Designing an antibody Fv against a bacterial winged helix-turn-helix protein

A tryptophan sits on a helix at the heart of this site on a bacterial winged helix-turn-helix domain-containing protein, with hydrophobic patches and charged side chains around it. Every structure here is a prediction, and all statements about binding are inferred from those structures rather than measured.

Target: MAEERFQTLHPDPGKQGENIVKWKYEAVRAALLQQIPDQGEGALFSELPDGVRKALSPKQLDELGSVSWYVTTVKLDLEARGEIRRVSGRGPQRLLRNGD

Starting Fv: VH: EVQLVESGGGLVQPGGSLRLSCAASGYTSSSYFINWVRQAPGKGLEWMGWIFVDEGFTIYADSVKGRFTFSLDTSKSTAYLQMNSLRAEDTAVYYCARSWYNDTLDYWGQGTLVTVSS VL: DIQMTQSPSSLSASVGDRVTITCKASQNISKYLAWYQQKPGKAPKALIYSTSKLQSGVPYRFSGSGSGTDFTLTISSLQPEDFATYYCQQYYGSPSTFGQGTKVEIK

Folding the sequences together gives this model.
Amino acid sequence: MAEERFQTLHPDPGKQGENIVKWKYEAVRAALLQQIPDQGEGALFSELPDGVRKALSPKQLDELGSVSWYVTTVKLDLEARGEIRRVSGRGPQRLLRNGD
Amino acid sequence: EVQLVESGGGLVQPGGSLRLSCAASGYTSSSYFINWVRQAPGKGLEWMGWIFVDEGFTIYADSVKGRFTFSLDTSKSTAYLQMNSLRAEDTAVYYCARSWYNDTLDYWGQGTLVTVSS
Amino acid sequence: DIQMTQSPSSLSASVGDRVTITCKASQNISKYLAWYQQKPGKAPKALIYSTSKLQSGVPYRFSGSGSGTDFTLTISSLQPEDFATYYCQQYYGSPSTFGQGTKVEIK
């Protein structure tokens, strides 16, 4: 039977998101939001795949696929929806949650 | 048909720099990673990191952080590996390889040899 | 870093033999394990991902099993084109790491 799917968004107006299985979106979204702070320097993008990997259950990991790909895809969706933002500056990419 | 072709390898002195290219073709989407993997002569494979082709996000292995940089020219469908402060232990065949939603390296280029020697 | 240790380092076998190669991870990597075949002078070729899923176009004589820390690649009936070096790769943690390789040679 087909699983329910979710269409992600992309923050760039001319680009499309990805159509993915909904539970994969929800699991990765929840894990990302737990790791991205709302204050301070922000979370390093480069550390998010490992952090998400540690937050997911063994069963979720067995069925997910690429942690890095789903993290990247869902992260872009969260930016497009205004739930997180990139910290301005030139260094490695950092992310903050939007509080309000 | 997905194809990857590396170029730019050659002989370089210790302390020198070199830029490798990975030309990609046959793709309809940019939502994938180009991974760099190297293999020293007679040795195994070492993953160096990836670049996300759509946005240029990068992850590096610790062994190459600070000395090596991944970049893109999306107008030419080409990923680059800039190598600086080269050492003899960087002598290897350098491959680029695609990963996508399942993380396996399913398409590889033919490799390009970098030799770091006096 | 997660270390991947392959056994044996090399083996000699005849056409038709059943060949088993093992790969052990230094920590639990779930099922995030792939196998690659490499012939001299060539790029590696993906055989198996997610421990046991065959890559498209790979013959059914290749199979993978295991979970957690212990993984196995099996070739049920070795063919002349299977003499190569085989690598496992974990992609659970960053950095992704490969085993040191297993060379399968003609006996």

Numbering is sequential along each chain. Each design is made from, and compared with, the parent sequence, meaning the best one so far.

1. What does heavy-chain W100G/Y101P do? In CDR-H3, W100 only grazes target S66 and W69, while Y101 rests on W69 and shares a backbone hydrogen bond with S66. Predicted affinity rises, and both mutations are kept. Proline preserves both of the tyrosine's contacts. Shedding an underused tryptophan or stiffening the loop may help, but the two effects cannot be separated.

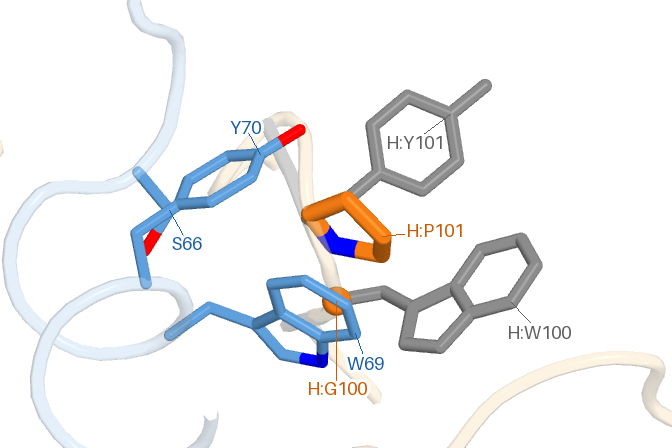
Heavy-chain W100G/Y101P beside target S66, W69 and Y70, with old side chains gray, new ones orange and target residues blue. Here and below, any dashes link polar atoms that lie close in one sampled model; some don't hold up in repeat predictions, and the text doesn't count them.

2. How does heavy-chain E55D/P101Y fare? E55, in CDR-H2, lies against target H10 and L76 and forms a salt bridge with R86; P101 contacts S66 and W69. The design underperforms in silico. Aspartate retains only the salt bridge, and tyrosine repeats the proline's contacts, so lost packing or a looser loop could be responsible.

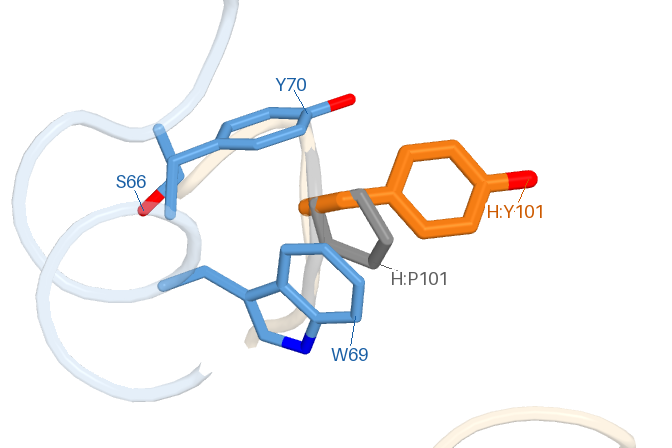
Heavy-chain P101Y near target S66, W69 and Y70.

3. What follows from heavy-chain S31M/F52Y with light-chain K31L? The serine, in CDR-H1, hydrogen-bonds to target E18 and W69, the phenylalanine covers T72 and L76, and the lysine leans on D62. The modelled interaction gets weaker. Tyrosine and leucine keep the old contacts, but methionine merely rests against E18. Losing the hydrogen bonds to that acidic residue is a plausible cost.

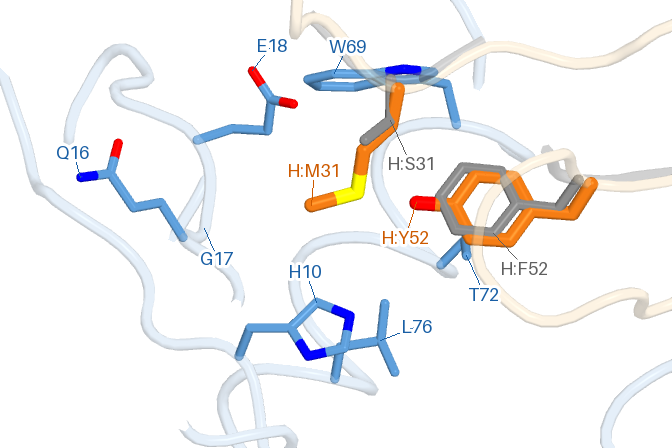
Heavy-chain S31M/F52Y around target E18, W69, T72 and L76.

4. What happens with heavy-chain Y32W and light-chain Y32L? The heavy-chain tyrosine skims target W69. The light-chain one, in CDR-L1, hydrogen-bonds to the backbone of L61 and G65 and packs against L61 and V67. Predicted affinity is essentially unchanged, and the parent sequence stays. Tryptophan finds no stable partner and leucine hardly reaches the target. Light-chain K31 gains a backbone hydrogen bond to target D62, but the contacts do not fully explain this tolerance.

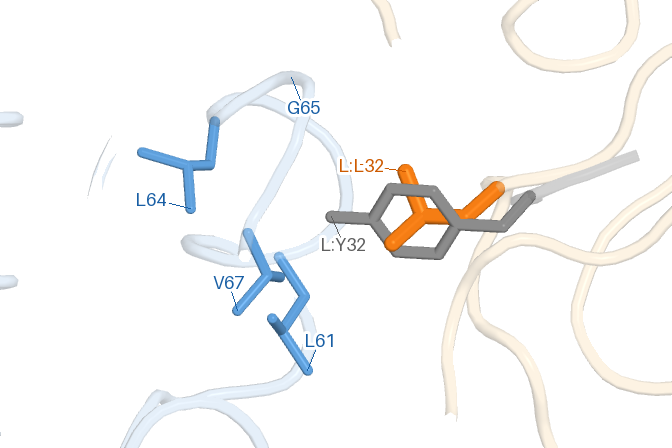
Light-chain Y32L beside target L61, G65 and V67.

5. How does heavy-chain F52H/D54N compare? F52 spans target T72 and L76, while D54 hydrogen-bonds to H10 and K15 and forms a salt bridge with the latter. The pair is predicted to impair binding. Histidine reaches only T72, and asparagine just brushes K15. Reduced hydrophobic cover and the loss of the loop's polar contacts probably both contribute.

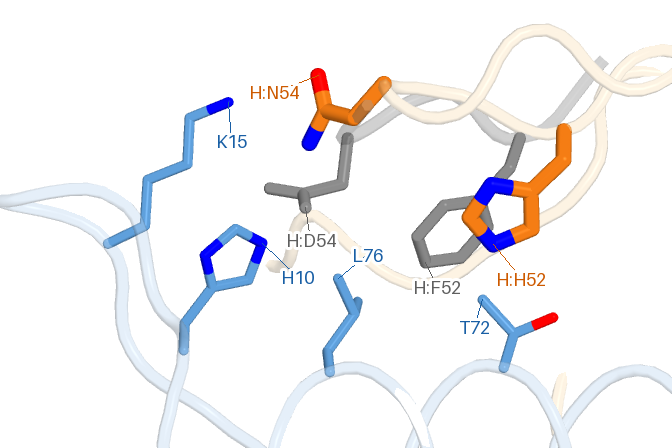
Heavy-chain F52H/D54N with target H10, K15, T72 and L76.

6. What comes of heavy-chain N102D with light-chain S30Y/S94E? N102 scarcely meets target S66, S30 hydrogen-bonds to D62, and S94, in CDR-L3, has no lasting contact. Predicted affinity increases greatly, and all three mutations enter the parent sequence. Light-chain Y30 lies on target P58 and L61, while E94 forms a salt bridge with R53 and a hydrogen bond with S68. Heavy-chain D102 sits loosely near target K24, L64, G65 and Y70. A ring on a nonpolar patch and acids near basic residues all make chemical sense, though their shares are unknown.

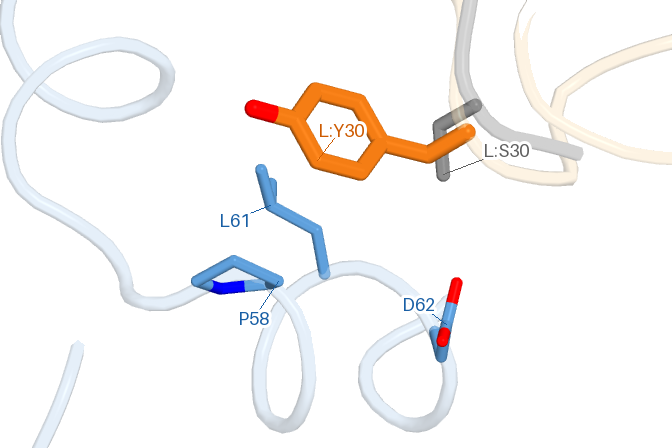
Light-chain S30Y near target P58, L61 and D62.

7. Where does heavy-chain D54S/E55D/F57Y with light-chain G93I lead? D54 engages target H10 and K15; E55 contacts H10, L76 and R86; F57 packs against F45, T72, L76 and R86; and G93 grazes R53. The design outperforms its parent in silico, so all four are carried forward. S54 keeps hydrogen bonds to H10 and K15, D55 touches only L76, and Y57 only F45. Light-chain I93 now packs against target R53, and heavy-chain S29 gains a hydrogen bond to E18. These additions may outweigh the two lost salt bridges.

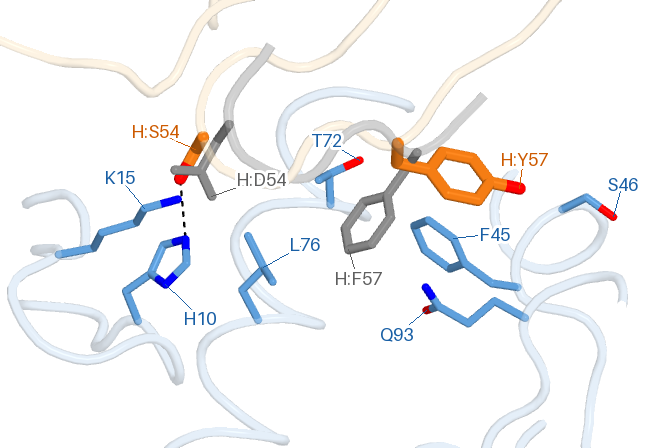
Heavy-chain D54S/F57Y among target H10, K15, F45, T72 and L76.

8. What is the effect of heavy-chain F52V/S54E/Y57W/P101L? F52 covers target T72 and L76, S54 bonds to H10 and K15, and Y57 meets F45. P101 rests on W69 and Y70 and bonds to the S66 backbone. Predicted affinity falls steeply. Valine barely reaches T72, leucine loses the backbone bond, and glutamate pairs with K15 but approaches the like-charged D12. Tryptophan adds contact with S46, apparently too little to compensate.

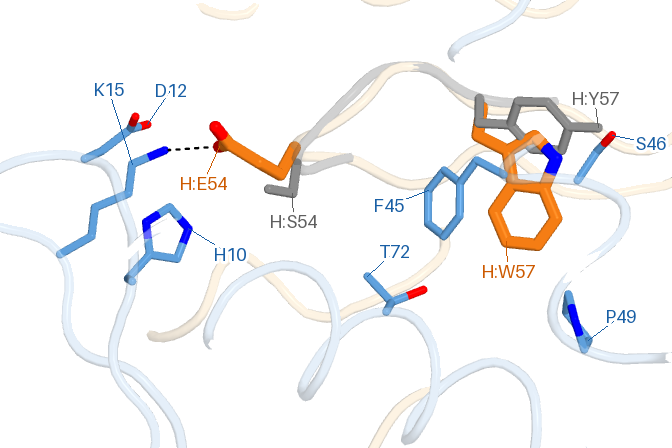
Heavy-chain S54E/Y57W near target H10, D12, K15, F45 and S46, with the old binder laid onto the new pose.

9. What about heavy-chain S54R/P101D? The serine hydrogen-bonds to target H10 and K15, and the proline contacts S66, W69 and Y70. The modelled interaction weakens. Aspartate preserves the proline's contacts, while arginine trades the serine's bonds for packing on H10 and a bond to the Q16 backbone. Arginine may fit poorly near K15, or a charge may be unwelcome against two aromatic rings.

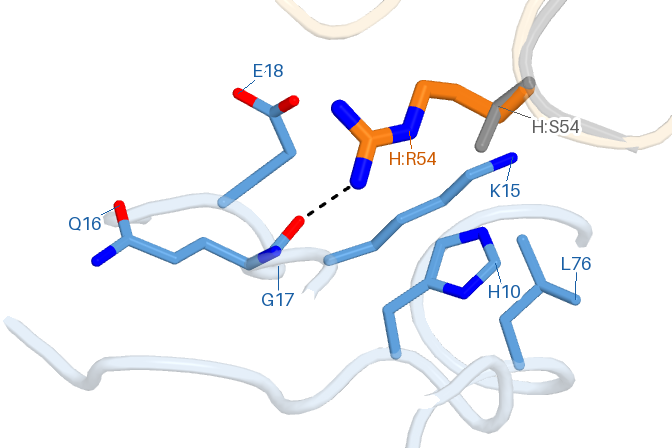
Heavy-chain S54R beside target H10, K15 and Q16.

10. How does heavy-chain S29N/Y57M turn out? S29 hydrogen-bonds to target E18, and Y57 lies against F45. Predicted affinity decreases. Methionine still meets F45 and also reaches Q93, but asparagine only brushes E18. The missing hydrogen bond or the missing aromatic ring could account for the decline.

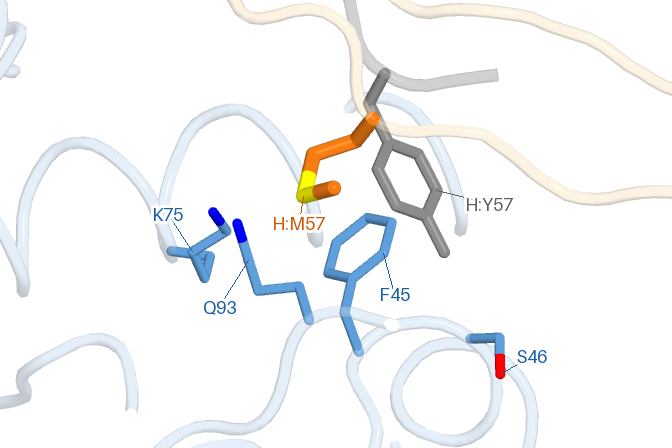
Heavy-chain Y57M near target F45 and Q93.

11. What results from heavy-chain F52T with light-chain K31S/E94S? F52 packs against target T72 and L76, K31 contacts D62, and E94 holds R53 and S68. The combination is predicted to impair binding. Light-chain S31 adds a hydrogen bond to D62, but S94 loses both partners and heavy-chain T52 hardly touches T72. Giving up hydrophobic packing and a salt bridge together is the likely cause.

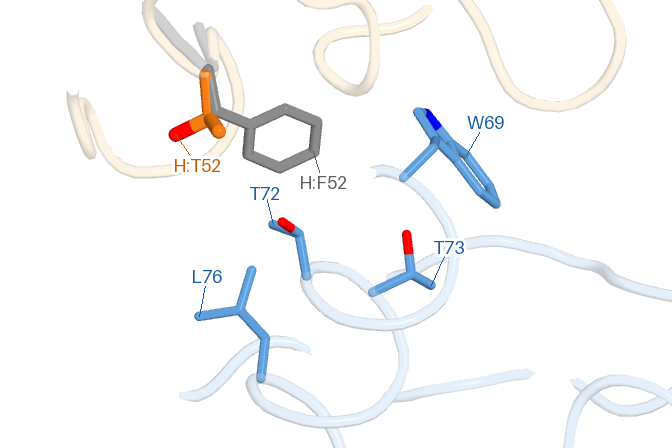
Heavy-chain F52T facing target T72 and L76.

12. How does heavy-chain S54D/P101S/D102N with light-chain E94N perform? S54 bonds to target H10 and K15, P101 contacts S66, W69 and Y70, D102 lies loosely near K24, and E94 engages R53 and S68. It underperforms by a wide margin in silico. D54 regains the K15 salt bridge and S101 keeps the proline's contacts, but N102 drifts from K24 and N94 loses its bonds. Neutralizing those two acids plausibly does much of the damage.

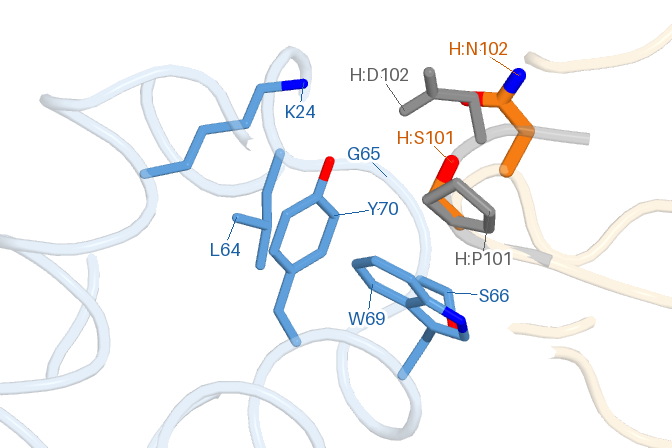
Heavy-chain P101S/D102N around target K24, S66, W69 and Y70.

13. What do heavy-chain Y32N/D55Y/Y57F and light-chain Y32R bring? The three heavy-chain residues respectively skim target W69, touch L76 and meet F45. The light-chain tyrosine packs against L61, G65 and V67, with hydrogen bonds to the first two. The modelled interaction gets much weaker. Arginine keeps those bonds without the packing, and heavy-chain N32 and F57 retain their contacts. Heavy-chain Y55 bonds to target K75 and R86, but its bulk may displace the loop, since neighbouring F52 loses target L76 and S54 its bond to H10.

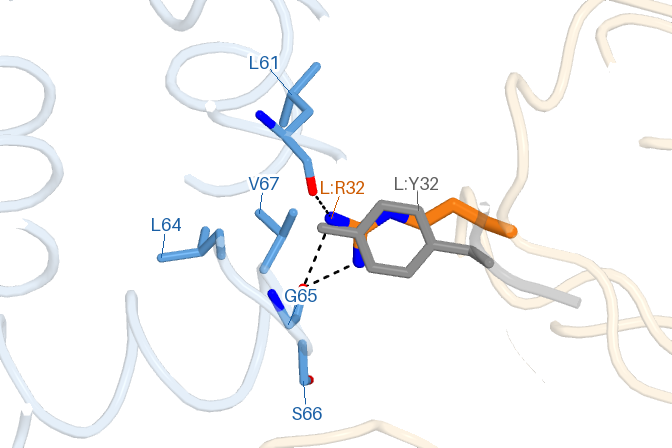
Light-chain Y32R beside target L61, G65 and V67.

14. What happens under heavy-chain S31G/S54E/D102L with light-chain Y32F? S31 contacts target E18 and W69, S54 bonds to H10 and K15, D102 lies near K24, and Y32 contacts L61, G65 and V67. Predicted affinity decreases sharply. Glycine offers only backbone bonds, glutamate sits near the like-charged E18, and leucine has no stable contact. Phenylalanine, lacking the hydroxyl, keeps only its packing on L61. Several losses probably add up, since light-chain Y32L was tolerated earlier.

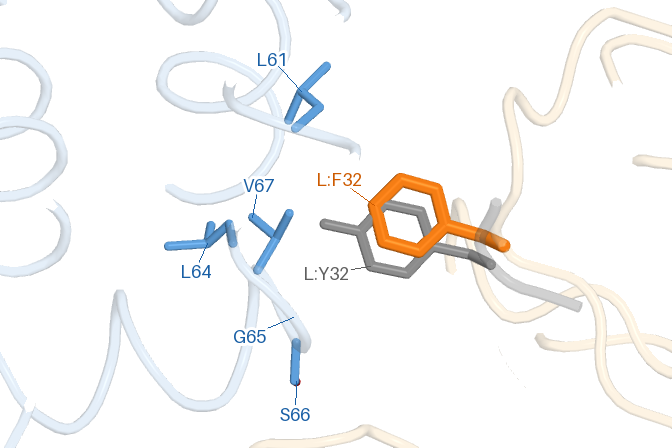
Light-chain Y32F near target L61, G65 and V67.

15. How does heavy-chain D55E/D102P with light-chain Y92F/E94D compare? D55 touches target L76, D102 lies near K24, Y92 contacts R53 and L61, and E94 engages R53 and S68. Predicted affinity falls. E55 reaches H10 and R86 but nears the acidic D12, and F92 adds V67. The shorter D94 loses the R53 salt bridge, while P102 only grazes G65 and heavy-chain P101 loses its backbone bond to target S66. These losses seem to outweigh the gains.

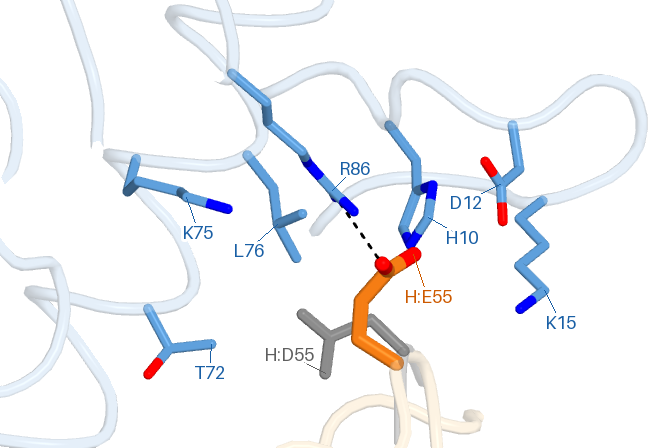
Heavy-chain D55E among target H10, D12, L76 and R86.

16. What does heavy-chain D55N/D102A change? D55 rests on target L76, and D102 lightly touches K24, L64, G65 and Y70. The design underperforms in silico. Asparagine only skims T72 and L76, and alanine makes no lasting contact. With so little direct contact lost, longer-range attraction to basic target residues such as K24 may matter.

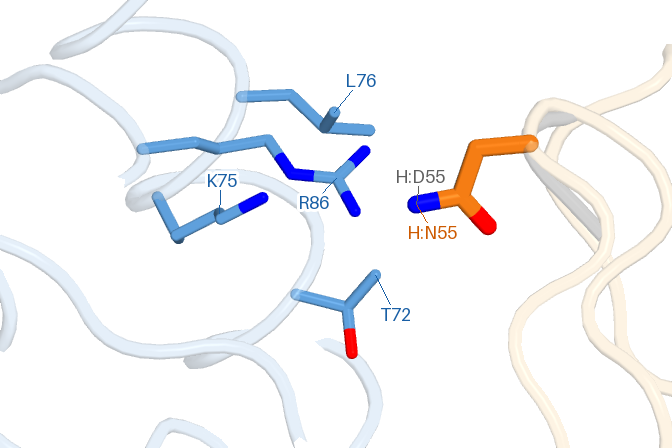
Heavy-chain D55N near target T72, K75, L76 and R86.

17. What comes of heavy-chain S31N/D55R? S31 hydrogen-bonds to target E18 and W69, and D55 touches L76. The modelled interaction stays about as strong, and the parent sequence is retained. Asparagine keeps both bonds and adds one to the Q16 backbone. Arginine still touches L76 and forms salt bridges with D12 and E79, though it lies close to K75. This mixed-charge surface seems able to accommodate either sign.

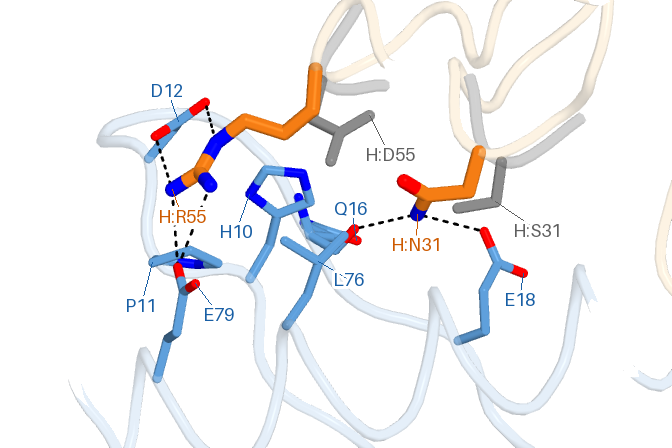
Heavy-chain S31N/D55R with target D12, Q16, E18, L76 and E79.

The best overall is design 7, which combines heavy-chain D54S/E55D/F57Y/W100G/Y101P/N102D with light-chain S30Y/G93I/S94E. Its predicted binding is far stronger than that of the starting Fv, and its interface is modelled with confidence.

Final sequence: VH: EVQLVESGGGLVQPGGSLRLSCAASGYTSSSYFINWVRQAPGKGLEWMGWIFVSDGYTIYADSVKGRFTFSLDTSKSTAYLQMNSLRAEDTAVYYCARSGPDDTLDYWGQGTLVTVSS VL: DIQMTQSPSSLSASVGDRVTITCKASQNIYKYLAWYQQKPGKAPKALIYSTSKLQSGVPYRFSGSGSGTDFTLTISSLQPEDFATYYCQQYYIEPSTFGQGTKVEIK

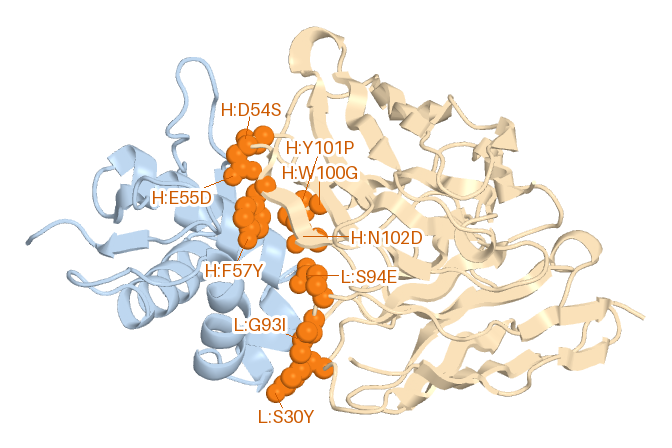
The whole final complex, with the target pale blue, the binder pale orange and side chains that differ from the start as orange spheres.

What does this target want? Because the mutations came in groups, each preference is an inference. On the heavy chain, the predictions favor F33 and P101 against target W69, F52 over T72 and L76, and an aromatic residue at 57 against F45. They also favor small hydrogen-bonding side chains at heavy-chain 29 and 31 for target E18, serine at 54 for H10 and K15, and aspartate at 102 near K24. Heavy-chain 55 appears to accept either charge.

On the light chain, they favor Y30 over target P58 and L61, Y92 and I93 against R53, and a glutamate at 94, long enough to pair with R53. Light-chain Y32 bonds to the target backbone, although leucine was tolerated there in one design.

The predictions argue against shrinking heavy-chain F52, placing long charged side chains at heavy-chain 54, and removing the acids at heavy-chain 102 and light-chain 94.